# Substitutions in a minibinder against a bAvd family protein

The target was a diversity-generating retroelement protein of the bAvd family, from a Chitinophagaceae bacterium.

Target sequence: MRNFRNLEVWTESIELAKTVYQVTKHLPGEEKYGLVAQMRRVAISIPANIAEGSSRRTSVDFARFLEIALGSSFELETYLELVSSFDKSESNDFSLLMDQLHLIQKRVNALRESILKPK

Starting binder: STALELLVIVWSDFKENGTEDDEEMLKKLIKSVTLPNGGTPEEAQEVFDRVKEIDDEEEAAELLKTIV

A model of the two together, with the target as the first chain:
């Protein structure tokens, strides 16, 4: 059984989610129940699915949950692009968050490939 | 821990603004943060139900800390 708390990508995705909450608290109130809520939901989905997958007995199941996490990360990236197009005043914070997100996408995919290798 | 801090932040937001759709995501997070090896859906539901009954945000956070 794996201990997901030792996975760097899980810890990094926890930090990403905290950053999303911090960055989105400054967005306009009319976006609070729409786009902000979606961004926060997908941000939480990333570490939650990494942890869920790590509890599964087979590598195939683990990979399936990592694919879900990766999909959520692409949704978050899309929402960040939309927010950036609407609100230029927070552009540095969104850029740093985007860099953080791209690193996580890369590491989630690398982990997924690693656990699926034939040998 | 950092994960516990996130859970408290997310829980506070859920209490203020959450919907039924948010409950499932919150249960997944509770499972990953509070239960060894991810736990079971039933264990996550029990933690969710216990914390949900607590009105005071700081008291709920303290309960989450003791479960971890």
């Amino acid at each position: 059984m794996r201990n997901f708390r030792n996975l760097e990508v899980w810890t990094e995705s926890i930090e990403l989610a905290k950053t999303v909450y911090q960055v989105t608290k400054h967005l306009p109130g009319e976006e609070k129940y729409g786009l902000v809520a979606q961004m926060r939901r997908v941000a939480i989905s990333i570490p939650a699915n990494i942890a869920e997958g790590s509890s599964r007995r087979t590598s195939v199941d683990f990979a399936r949950f990592l694919e879900i996490a990766l999909g959520s990360s692409f949704e978050l990236e899309t929402y960040l692009e939309l927010v950036s197009s609407f609100d230029k005043s927070e552009s540095n914070d969104f850029s740093l968050l985007m860099d953080q997100l791209h690193l996580i996408q890369k590491r989630v995919n690398a982990l997924r490939e690693s656990i699926l290798k034939p040998k | 821990s950092t994960a516990l801090e996130l859970l408290v932040i997310v829980w506070s937001d859920f209490k203020e603004n959450g919907t039924e759709d948010d409950e499932e995501m919150l249960k997944k997070l509770i499972k990953s943060v509070t239960l060894p090896n991810g736990g079971t859906p039933e264990e996550a539901q029990e933690v969710f139900d216990r914390v949900k009954e607590i009105d005071d945000e700081e008291e709920a956070a303290e309960l989450l800390k003791t479960i971890v």

All structures and binding changes described here were computed predictions, unconfirmed by measurement.

## Mutant 1

Histidine went in place of the binder's Lys31, which formed a salt bridge from helix 2 to target Glu52. The swap left a far stronger predicted binder, which became the running best. His31 only grazed Glu52, but binder Ser32 settled against target Ala48 as other contacts rearranged. Shedding the long, positive side chain probably mattered more than adding histidine.

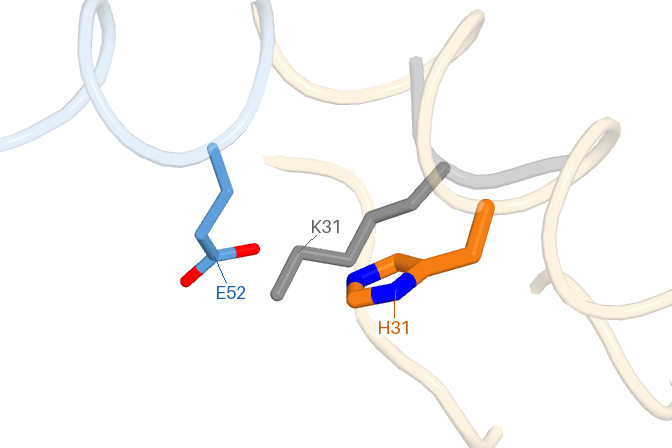
Histidine (orange) in place of Lys31 (gray), with target Glu52 (blue). In every panel, a dashed line is a polar contact in that particular model; a bond that most other predictions lack is treated as absent in the text.

## Mutant 2

Valine replaced Thr2, which lay in helix 1 against target Ile14 and Glu15, hydrogen-bonding to the latter. Predicted binding stayed about level, and threonine was retained. Valine touched both residues without the hydrogen bond, suggesting that bond was dispensable.

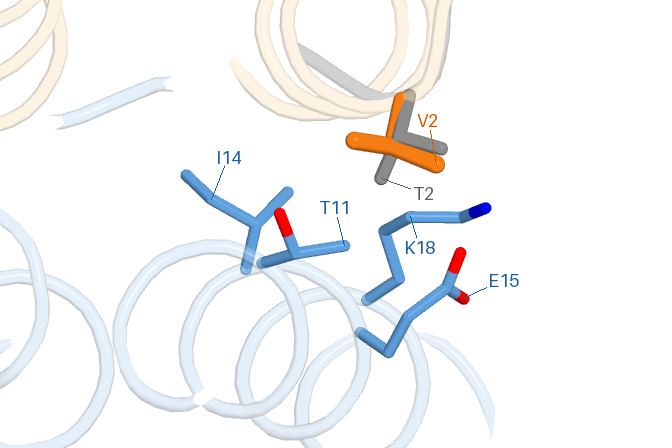
Valine in place of Thr2, with target Ile14 and Glu15.

## Mutant 3

Arginine went in place of His31, which brushed target Glu52. This was expected to weaken the complex greatly. Arginine hardly reached Glu52, and binder Ser32 left target Ala48, returning to its starting contact with target Arg5. Like lysine, arginine seemed to favor a poorer arrangement.

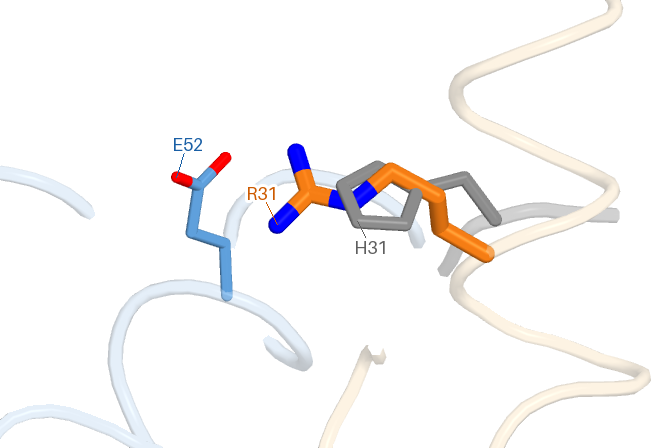
Arginine in place of His31, with target Glu52.

## Mutant 4

Tryptophan replaced Ala3, a helix 1 residue resting on target Trp10. Modelled engagement fell far below that of the running best. The new ring reached target Phe4, Trp10, Ile14 and Pro47, but the binder shifted, separating its Thr2 from target Glu15 and its Leu6 from target Ile44. The ring was probably too bulky for this spot.

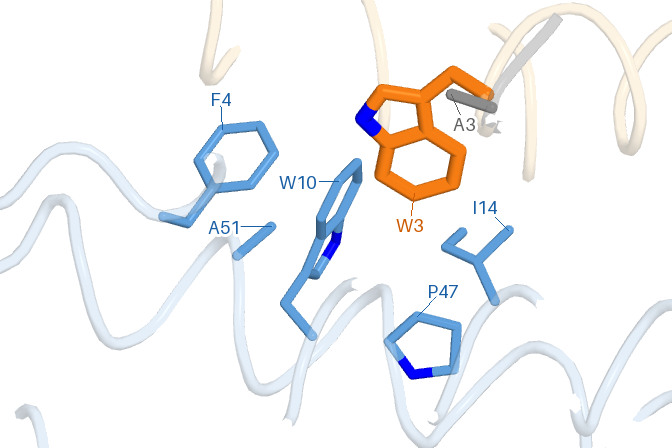
Tryptophan in place of Ala3, with target Phe4, Trp10, Ile14 and Pro47.

## Mutant 5

Lysine went in place of Asn17 in helix 1, a hydrogen-bond partner of target Lys32. The complex was predicted to form less readily. The bond disappeared, and the new positive charge sat near target Arg40, which likely repelled it.

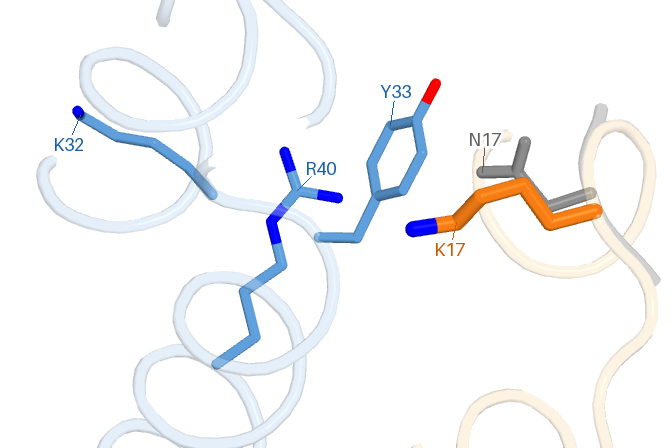
Lysine in place of Asn17, with target Lys32, Tyr33 and Arg40.

## Mutant 6

Lysine replaced Leu6, which reached from helix 1 to nestle among target Ile14, Ala17, Lys18 and Ile44. This made a far weaker predicted binder, one that could not be placed reliably on the target. Burying a charge in this largely nonpolar patch was probably too costly.

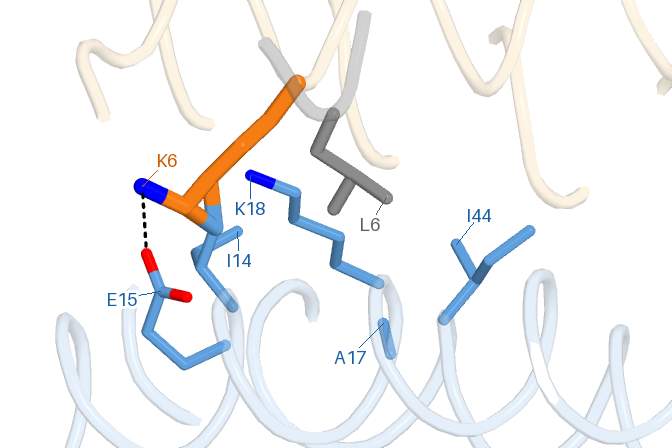
Lysine in place of Leu6, with target Ile14, Ala17, Lys18 and Ile44.

## Mutant 7

Histidine went in place of Leu29, which leaned from helix 2 onto target Ile44. Computed binding went down sharply. Histidine still touched Ile44, but binder Lys28 lost target Ala48, and binder Glu5 approached the like-charged target Glu15. A polar ring may have suited this greasy surface poorly, disturbing both helices.

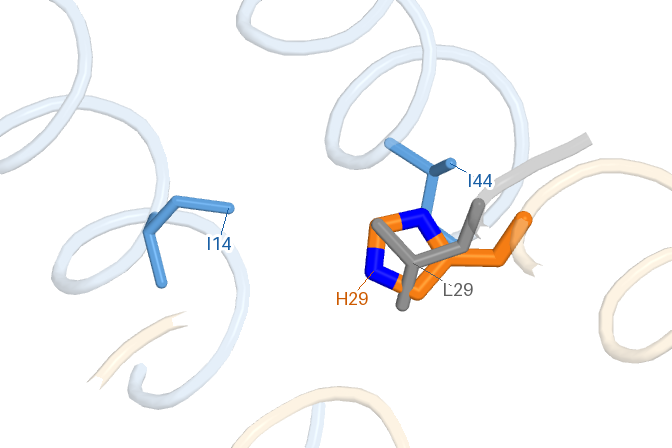
Histidine in place of Leu29, with target Ile14 and Ile44.

## Mutant 8

Aspartate replaced Ser12, a helix 1 residue without a lasting target contact. The substitution was expected to weaken the complex greatly. Aspartate also found no partner, while target Arg5 traded a backbone hydrogen bond with binder Ile67 for contact with binder Pro36. These changes did not explain so large a loss.

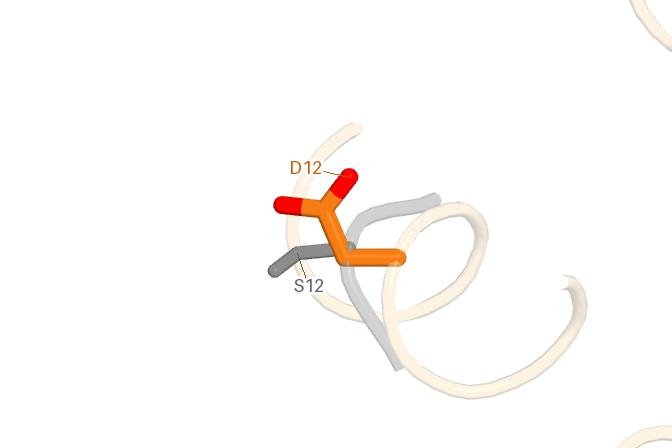
Aspartate in place of Ser12, with no target residue near enough to draw.

## Mutant 9

Aspartate went in place of Leu6, amid target Ile14, Ala17, Lys18 and Ile44. Predicted engagement was greatly reduced, and no dependable bound structure emerged. With both charges faring badly, the site appeared to need a nonpolar side chain.

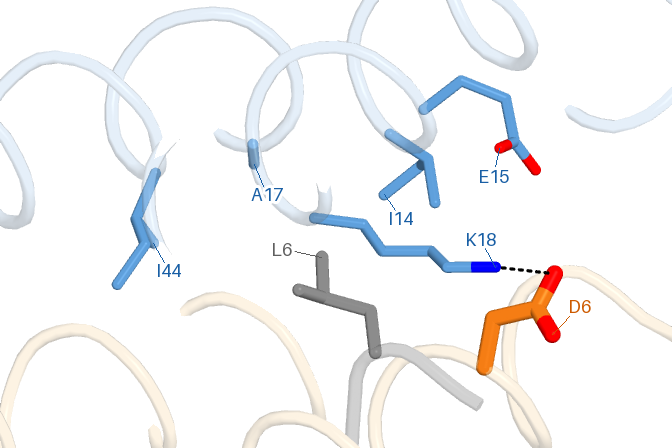
Aspartate in place of Leu6, with target Ile14, Ala17, Lys18 and Ile44.

## Mutant 10

Asparagine replaced Lys28, which lay in helix 2 against target Ala48. The modelled complex formed less readily. Asparagine held no persistent contact, and binder Leu6 lost target Ile44. Lysine's long hydrocarbon stem probably supplied packing that the shorter residue could not.

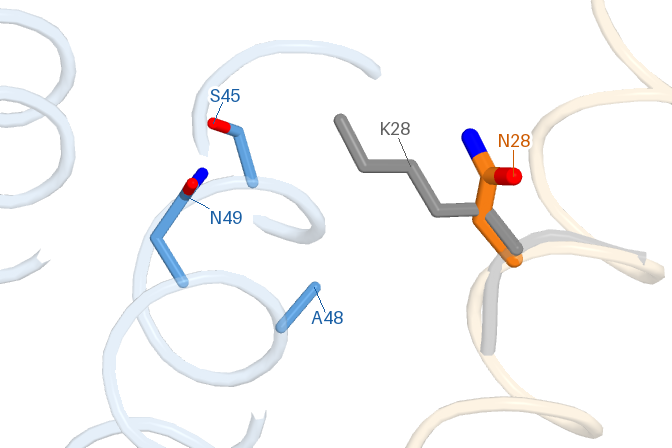
Asparagine in place of Lys28, with target Ser45, Ala48 and Asn49.

## Mutant 11

Tyrosine went in place of Asp21, a helix 2 residue that skimmed target Ala37. The swap left a weaker predicted binder. Tyrosine pressed against target Ala37 and Arg41 and hydrogen-bonded to the Ala37 backbone, while binder Met25 lost target Arg40. Removing a negative charge near these arginines may have outweighed the added contacts.

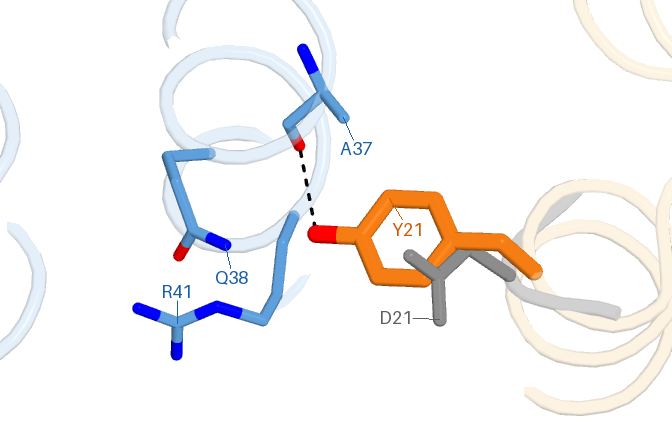
Tyrosine in place of Asp21, with target Ala37, Gln38 and Arg41.

## Mutant 12

Methionine replaced Pro36, which touched target Phe4 from helix 2. Predicted binding went up greatly, and this mutant, still carrying His31, became the running best.

Methionine fitted against target Leu7, Trp10 and Ala51. Binder Ser32 gained hydrogen bonds to target Trp10 and the backbone of target Pro47, and binder Val33 also met Trp10. Some contacts lapsed, including that of binder Leu6 with target Ile44, but covering this hydrophobic patch with a flexible side chain apparently more than compensated.

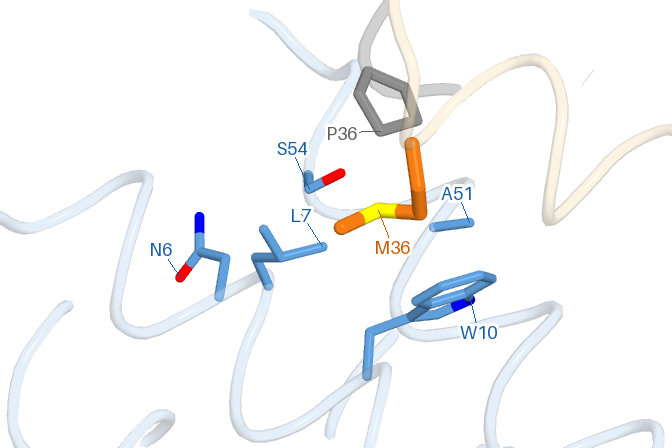
Methionine in place of Pro36, with the old binder overlaid on the new pose beside target Leu7, Trp10 and Ala51.

## Mutant 13

Phenylalanine went in place of Met36, which contacted target Leu7, Trp10 and Ala51. This was expected to weaken the complex. Phenylalanine kept Leu7 and Trp10 and added target Arg2 and Asn6, but lost Ala51. The rigid ring probably followed the surface less well than methionine.

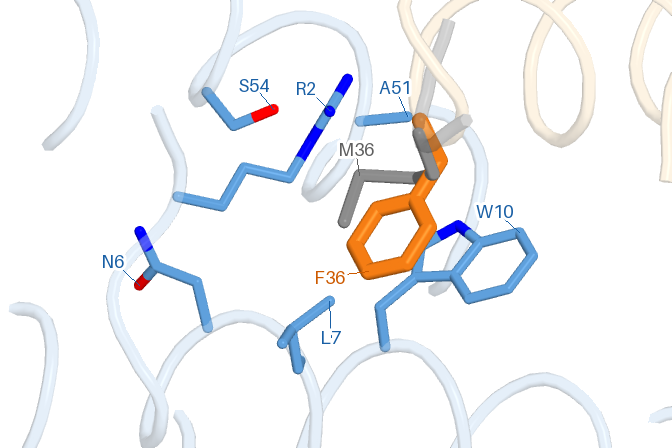
Phenylalanine in place of Met36, with target Arg2, Asn6, Leu7, Trp10 and Ala51.

## Mutant 14

Serine replaced His31, which by now hydrogen-bonded to target Glu52. Computed engagement was comparable to the running best, so histidine stayed. Serine made no lasting contact, supporting the idea that the earlier gain came from removing lysine.

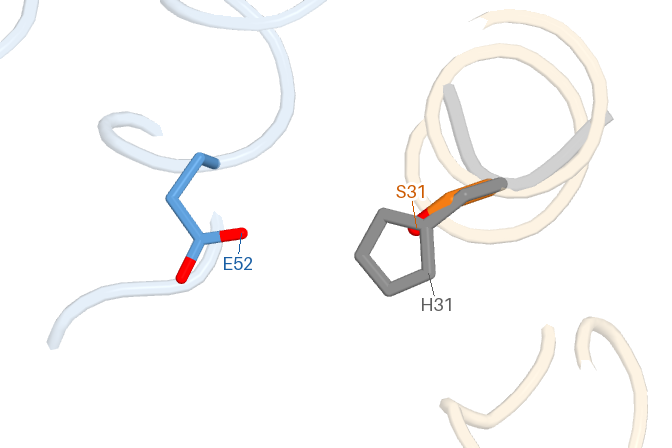
Serine in place of His31, with target Glu52.

## Mutant 15

Aspartate went in place of Glu24, a helix 2 residue with no regular target partner. The complex was predicted to form about as readily, and the running best stood. Aspartate likewise stayed free, and a regained contact between binder Met25 and target Arg40 apparently counted for little.

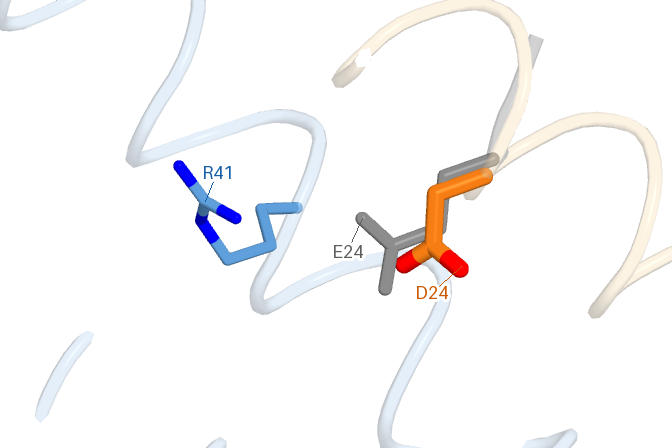
Aspartate in place of Glu24, with target Arg41.

## Mutant 16

Methionine replaced Leu35, which sat in helix 2 against target Ala51. The swap left a roughly equal predicted binder and was not kept. Methionine only brushed target Ala51, Glu52 and Ser55, suggesting that close packing here was optional.

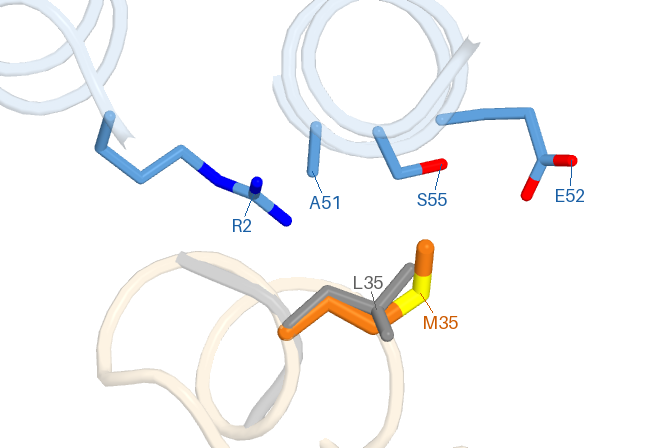
Methionine in place of Leu35, with target Ala51, Glu52 and Ser55.

## Mutant 17

Arginine went in place of Glu24, reversing the charge of a residue that had no firm target contact. Predicted binding barely moved, and glutamate remained. Arginine found no partner either, which probably explained the position's tolerance.

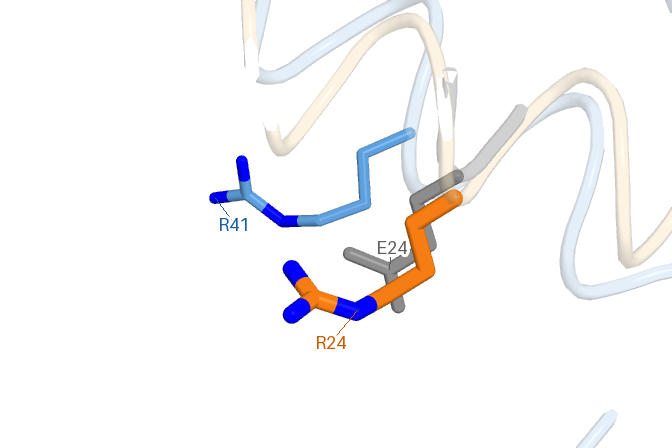
Arginine in place of Glu24, with target Arg41.

## Mutant 18

Arginine replaced Leu35, the neighbor of target Ala51. This was expected to leave the complex about as strong, so leucine stayed. Arginine lay along target Ala51, Glu52 and Ser55 and formed a salt bridge with Glu52. The cost of drawing those charges out of water may have cancelled the benefit.

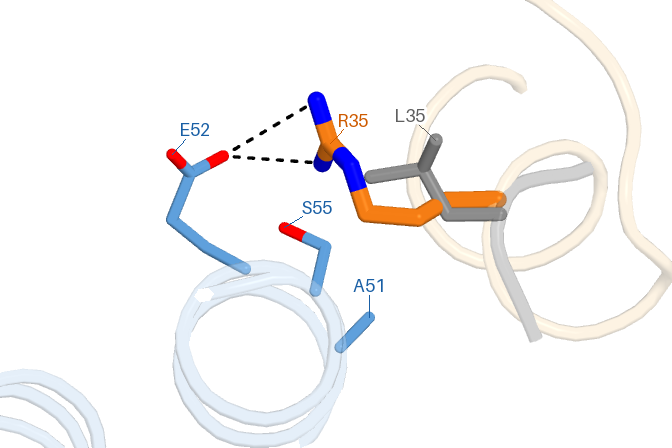
Arginine in place of Leu35, with target Ala51, Glu52 and Ser55.

## What the target wanted

The best design overall carried histidine in place of Lys31 and methionine in place of Pro36. It was predicted to bind far better than the starting design, with a confidently modelled interface.

Final binder: STALELLVIVWSDFKENGTEDDEEMLKKLIHSVTLMNGGTPEEAQEVFDRVKEIDDEEEAAELLKTIV

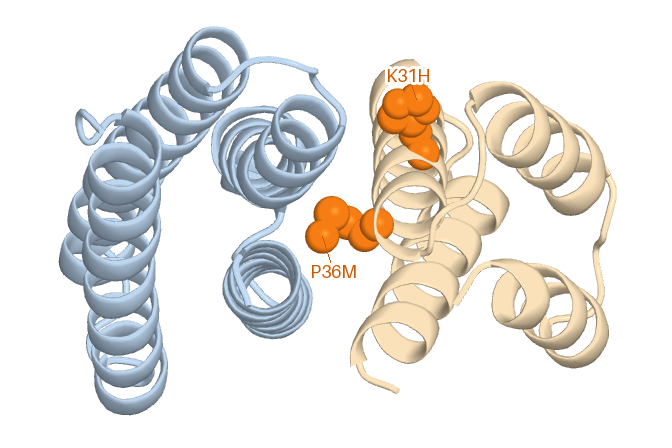
The final complex, with the target pale blue, the binder pale orange, and binder His31 and Met36 as orange spheres.

The predictions favored a nonpolar core spread across two binder helices. On helix 1, Leu6 met target Ile14, Ala17 and Lys18, while binder Ile9 and Val10 covered target Tyr21. On helix 2, Met25 met target Arg41 and Ile44, and flexible Met36 covered target Leu7, Trp10 and Ala51, helped at Trp10 by binder Val33 and a hydrogen bond from binder Ser32. Around this core, the binder's acidic Glu5, Asp13 and Asp21 paired with target Lys18, Arg40 and Arg41, respectively.

Elsewhere on the binder, the predictions favored keeping small Ala3, neutral Ser12 and Asn17, long Lys28 and nonpolar Leu29, with histidine or serine at 31. Positions 24 and 35 tolerated the substitutions tried. The predictions argued against charge at 6, bulky rings at 3, 21 or 36, and long positive side chains at 17 or 31. Extra contacts alone did not ensure better predicted binding.